Mutational analysis of a nanobody designed against Hsw_0266

The target was the UPF0102 protein Hsw_0266 from Hymenobacteraceae.

Target sequence: MPTAAHQLGHDGEETALQYLLARGYKLLYRNFRHRRAEVDLIMHRGRELLVFVEVKTRSSAQYGHPEEFVTERKRQLLRLAAEHLQEELNWAGDIRFDILALSPTTQGLRIEHFEDAFW

Starting nanobody (VHH), numbered sequentially: QVQLVESGGGSVQPGESLRLSCQASGRISNYLWMAWYRQAPGKQRELVARIFFDGNTNYGDSAWGRFTISRDNTRNTVYLQMTSLNVEDTAVYYCNGLLLYDGRVTLLEEYWGRGTQVTVSS

A model of the two together, with the target as the first chain:
Amino acid sequence: MPTAAHQLGHDGEETALQYLLARGYKLLYRNFRHRRAEVDLIMHRGRELLVFVEVKTRSSAQYGHPEEFVTERKRQLLRLAAEHLQEELNWAGDIRFDILALSPTTQGLRIEHFEDAFW
Amino acid sequence: QVQLVESGGGSVQPGESLRLSCQASGRISNYLWMAWYRQAPGKQRELVARIFFDGNTNYGDSAWGRFTISRDNTRNTVYLQMTSLNVEDTAVYYCNGLLLYDGRVTLLEEYWGRGTQVTVSS
């Protein structure tokens, strides 16, 4: 019987969301779309911080540098989505782009949270 | 040592109710979620109900409308209230939890109880 760790890896977005909620973030949008940009999770902390989170679920635990997970085209699209949302929300706080990487282990999942991973 | 201990299983007649309990070691608030799964003979283990650390819940198709998951943080216990039981609910019911460890590396570790038998028969 495969471990539930492999199943948790396949349900990575939900696991990522619950982890971030447990760390004190609040969900604003899930699977947000603006033009061609798709953002897995948009989280916030009060009025101080708006976080655009890219969730990466891997079959192995090998991660290189965080910037290797997001292409320059993807970064451009995310910046445009962030600018759009800043205007729509009249957001006066900070904005941050994060990567949350989930890797299976024999015991469950390993989480790597790269805060401010790109801009 | 992390332990999840189920209780409350037994034999009942169709239409009756049962309440299962799962006593967790450590604080329940340290689990991202706790859940009940069940496995009938010859079938795959399936989700019955899940309760997240913030109290939100979701339910498997077989439980919808009949079963309720809840928790008591003071007693470190998660419950499954089962109503309108029928013979298809006969299974071993397992408590499951996903525990968060913060350290140099953040890990989510999954734990299972040994299970409690529920039998519904005339």

All structures and binding effects described here were computed, and none was measured in the laboratory.

1. With L100E, the binder was predicted to bind far less avidly. Leu100, in CDR3, had rested against target Tyr19, whereas the variant could not be placed reliably on the target. A charged carboxylate was probably a poor substitute for leucine against an aromatic ring.

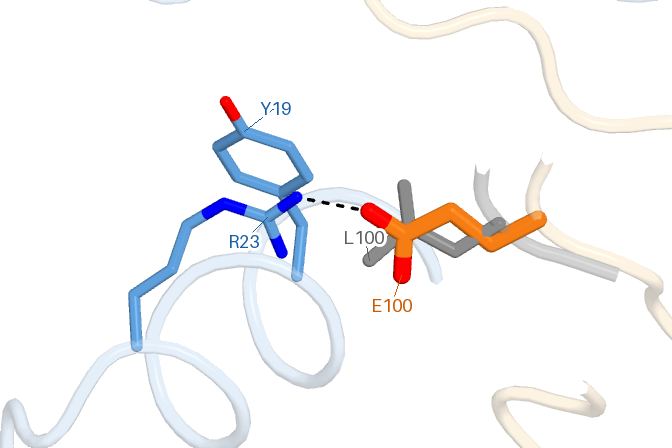
L100E beside target Tyr19 and Arg23, with the old side chain gray, the new one orange and target residues blue. Here and below, any dashes link polar atoms that lie close in one sampled model; only those that persist from model to model count as bonds in the text.

2. With T106N introduced, predicted affinity fell sharply. Thr106 of CDR3 had contacted target Tyr19 and Ile111 and formed a main-chain hydrogen bond with the latter. No dependable binding geometry emerged for asparagine, whose polar amide may have suited these largely nonpolar neighbors poorly.

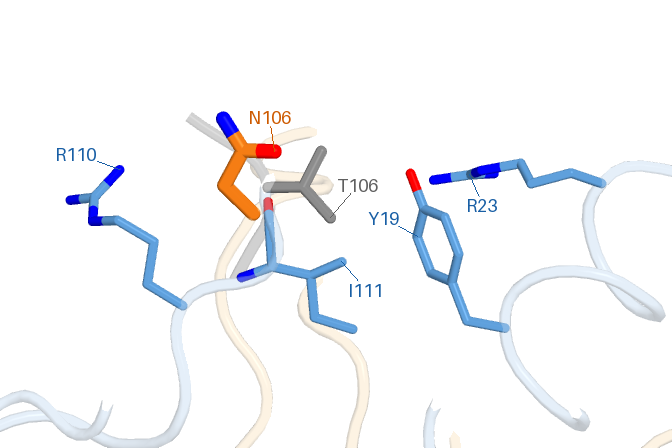
T106N with target Tyr19, Arg23, Arg110 and Ile111.

3. When F53L was applied, modelled binding remained about the same. Phe53 of CDR2 had covered target Leu21 and Ala22, while leucine reached only Ala22. Binder Glu109 also lost contact with target Gln107. The aromatic ring appeared dispensable, but the mutation offered no advantage and was not kept.

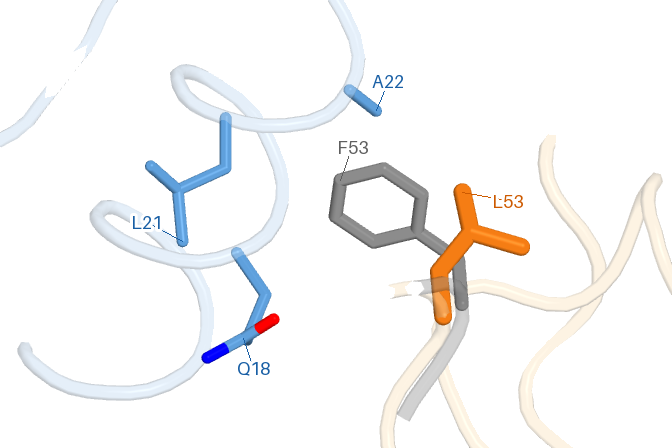
F53L with target Gln18, Leu21 and Ala22.

4. Applied to the parent sequence, L100W strongly disfavored predicted binding. The arrangement of the complex became uncertain, leaving no clear replacement for the contact between binder Leu100 and target Tyr19. Tryptophan is hydrophobic, but its indole was perhaps too large for this site.

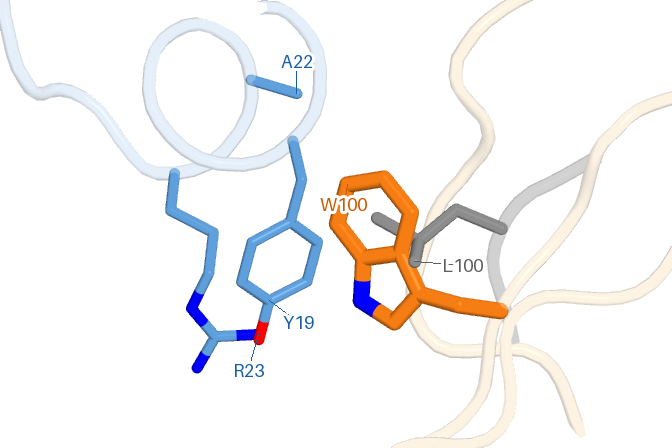
L100W with target Tyr19, Ala22 and Arg23.

5. The D54F variant was a much weaker binder than the parent sequence in the computation. Asp54 of CDR2 had made no consistent contact with the target, yet phenylalanine left the binding mode unresolved. The contacts did not explain this loss, although an effect on loop conformation was possible.

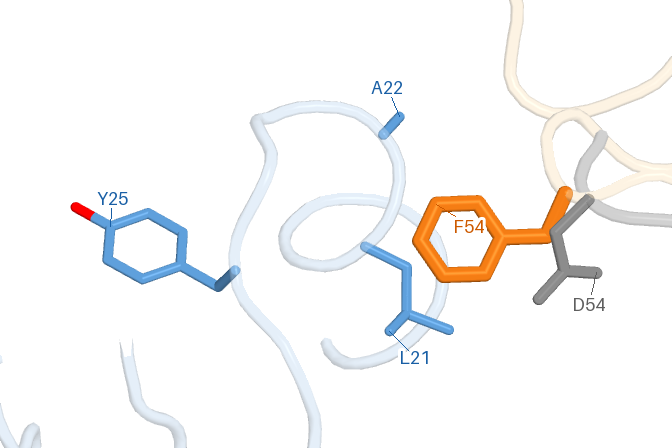
D54F with target Leu21, Ala22 and Tyr25.

6. L108V was a predicted gain for binding. Leu108 of CDR3 had touched target Leu109 and Ile111. Valine lay against target Thr15 and Leu109 and preserved the main-chain hydrogen bond to Leu109. Binder Trp33 and Glu110 lost their contacts with target Leu8 and Ala4, respectively. Because β-branched residues favor an extended backbone, valine may have supported pairing with the target strand. This variant became the parent sequence.

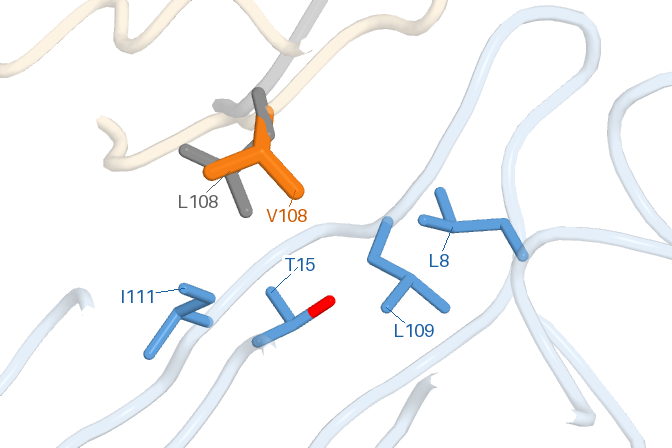
L108V with target Leu8, Thr15, Leu109 and Ile111.

7. With T106Y, the binder was expected to hold the target far less avidly. Binder Thr106 had sat against target Tyr19 and Ile111, and no trustworthy complex was obtained with tyrosine in its place. The large ring may have crowded these residues and hindered backbone pairing.

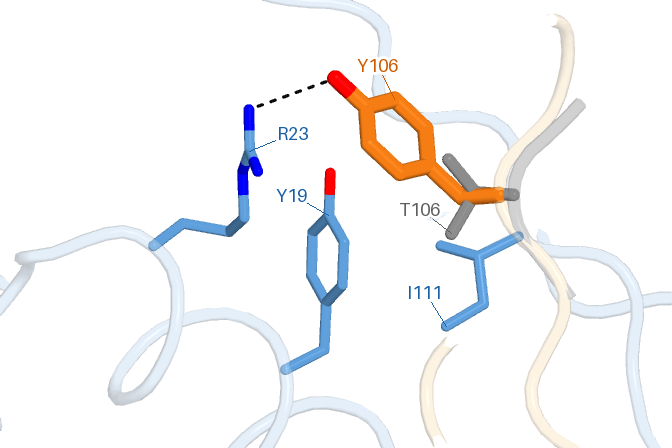
T106Y with target Tyr19, Arg23 and Ile111.

8. With L32T introduced, computed affinity dropped steeply. Leu32 of CDR1 had lain against Gln18 and Tyr19 on a target helix, but the position of the variant on the target was unclear. Threonine, being shorter and more polar, probably could not cover the same surface.

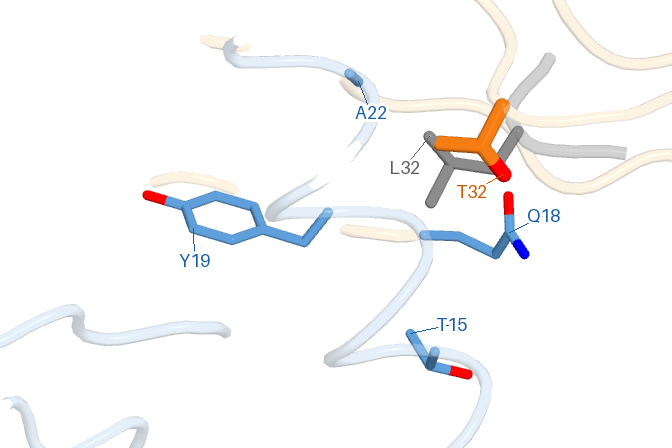
L32T with target Thr15, Gln18, Tyr19 and Ala22.

9. When L107W was applied, predicted binding was essentially unchanged. This CDR3 position exchanged a contact with target Arg110 for one with target Gln107, while binder Glu110 lost its hydrogen bonds to Gln107 and binder Tyr111 no longer touched it. The gain and losses may have offset each other, and Leu107 was retained.

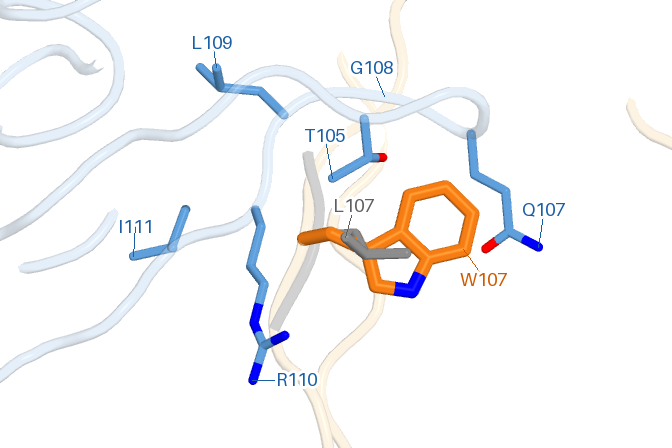
L107W with target Thr105, Gln107, Gly108, Leu109, Arg110 and Ile111.

10. Applied to the parent sequence, R50Y disfavored modelled binding. Arg50 of CDR2 had formed a salt bridge with target Asp11, whereas tyrosine leaned on target Leu8. Binder Trp33 moved from target Gln18 to Ala4, and binder Asp54 reached target Gln18 and Leu21. Binder Val105 and Val108 parted from target Arg110 and Thr15, respectively. These scattered changes suggested that the bulky ring had disturbed the surrounding fit.

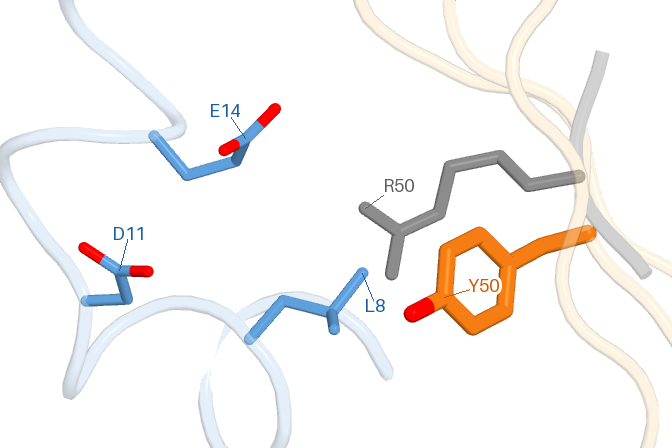
R50Y with target Leu8, Asp11 and Glu14.

11. The L100I variant was predicted to be a far weaker binder than the parent sequence. Isoleucine lost the contact with target Tyr19 and found no stable alternative, and the binder shifted. Its Thr106 backbone paired with target His113 instead of Ile111, which now paired with binder Val108, suggesting a slip in strand register. Binder Phe52 also left target Gln18. Since even an isomer was not tolerated, position 100 appeared to depend on the shape of leucine.

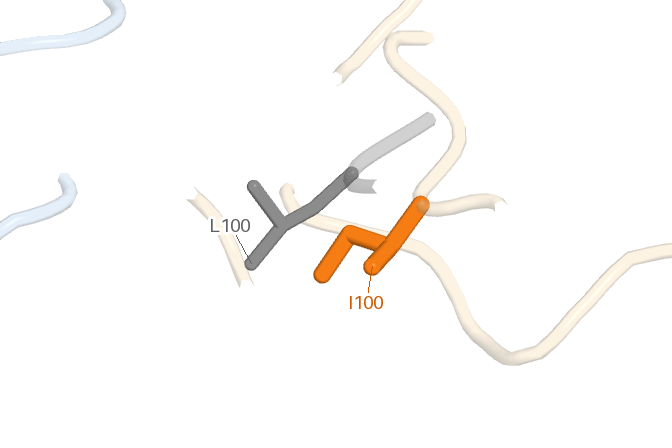
L100I, with the old binder overlaid on the new pose and no target residue near enough to be drawn.

12. L32K was a large predicted loss for binding. Binder Leu32 had contacted target Gln18 and Tyr19, and lysine gave no well-defined complex. A flexible, charged side chain was presumably ill suited to this close nonpolar packing.

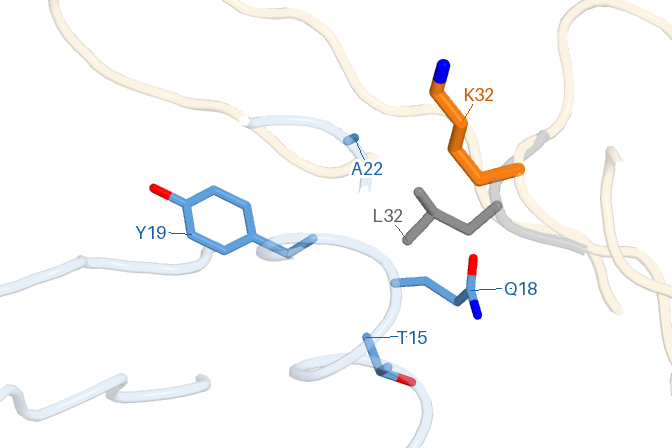
L32K with target Thr15, Gln18, Tyr19 and Ala22.

13. With T106V, the binder was predicted to bind more avidly. Valine kept the contacts of threonine with target Tyr19 and Ile111, including the main-chain hydrogen bond to Ile111. Replacing a hydroxyl with a methyl group preserved the branched shape and probably made burial less costly, consistent with the losses seen for polar asparagine and bulky tyrosine. The mutation joined L108V in the parent sequence.

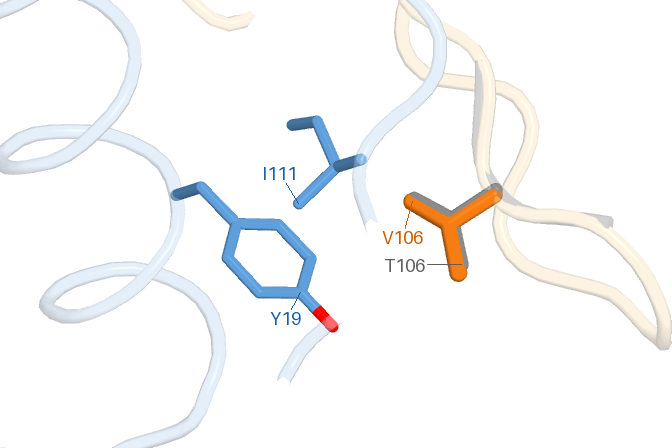
T106V with target Tyr19 and Ile111.

14. With R50V introduced, modelled affinity rose. The binder gave up its salt bridge to target Asp11, and valine met target Leu8. Binder Trp33 gained contacts with target Leu8 and Gly9, and framework Tyr37 hydrogen-bonded to the Leu8 backbone, although binder Glu110 and Tyr111 disengaged from target Gln107. Tyrosine had also reached Leu8, so the advantage of valine probably lay in its small size, which left room for this target loop. R50V was carried forward.

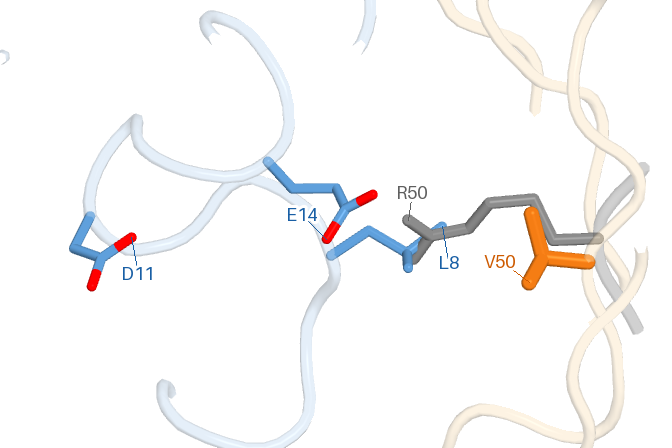
R50V with target Leu8, Asp11 and Glu14.

15. When F52Q was applied, predicted binding weakened greatly. Phe52 of CDR2 had lain against target Glu14 and Gln18. Glutamine still touched Gln18 and hydrogen-bonded to Glu14, and binder Glu110 regained its backbone bond to target Gln107. However, the binder moved, separating its Tyr37 from target Gln7 and its Leu47 and Val50 from target Leu8. The new hydrogen bonds apparently could not replace the support of the aromatic ring.

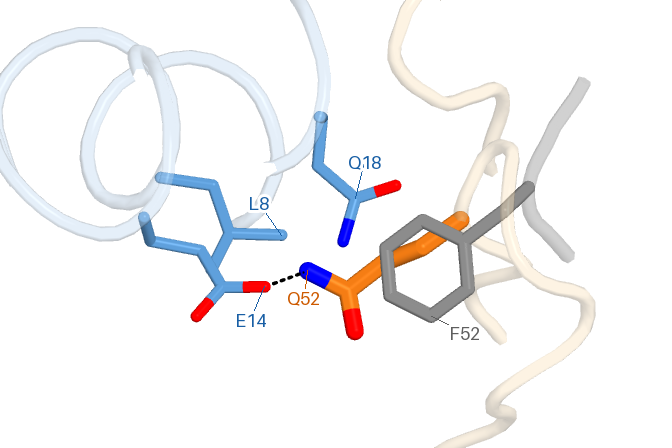
F52Q with target Leu8, Glu14 and Gln18.

16. Applied to the parent sequence, L32F strongly disfavored computed binding. The variant had no reliably determined position on the target, where binder Leu32 had fitted against Gln18 and Tyr19. Together with threonine and lysine, this suggested that the site required both the size and the aliphatic character of leucine.

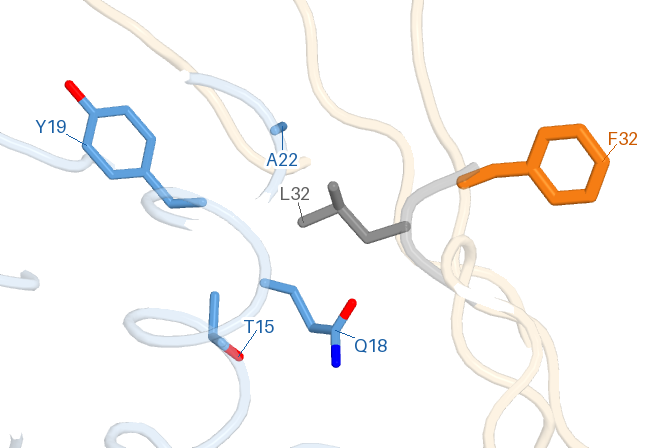
L32F with target Thr15, Gln18, Tyr19 and Ala22.

The best design carried R50V/T106V/L108V. It was predicted to bind far better than the starting nanobody, and its interface was modelled with confidence.

Final sequence: QVQLVESGGGSVQPGESLRLSCQASGRISNYLWMAWYRQAPGKQRELVAVIFFDGNTNYGDSAWGRFTISRDNTRNTVYLQMTSLNVEDTAVYYCNGLLLYDGRVVLVEEYWGRGTQVTVSS

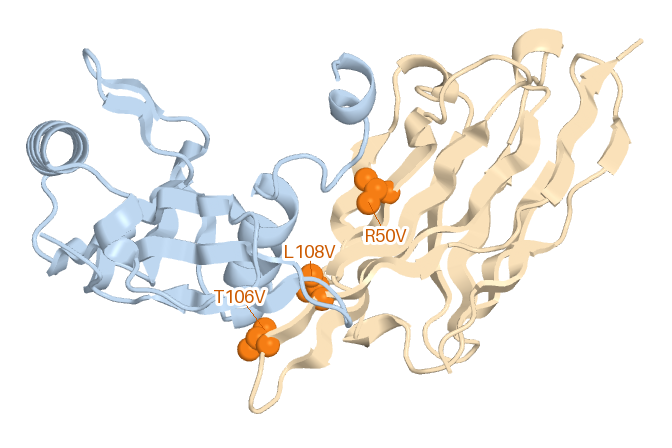
The final complex, with the target pale blue, the binder pale orange and side chains differing from the start shown as orange spheres.

Overall, the predictions favored closely fitted nonpolar side chains at three target sites. Along the helix from Glu14 to Arg23, they favored leucine at binder positions 32 and 100, both against target Tyr19, and phenylalanine at 52. Binder Trp33 and a salt bridge from binder Asp102 to target Arg23 also contributed contacts, but neither was varied. At the target strand containing Leu109 and Ile111, they favored backbone pairing with valine at binder positions 106 and 108. Around target Leu8, they favored a small hydrophobic residue at binder position 50, even at the cost of a salt bridge.

Binder positions 53 and 107 each tolerated another hydrophobic residue without benefit. The predictions argued against every tested replacement of binder Leu32 or Leu100, glutamine at 52, asparagine at 106, and aromatic rings at 50, 54 or 106.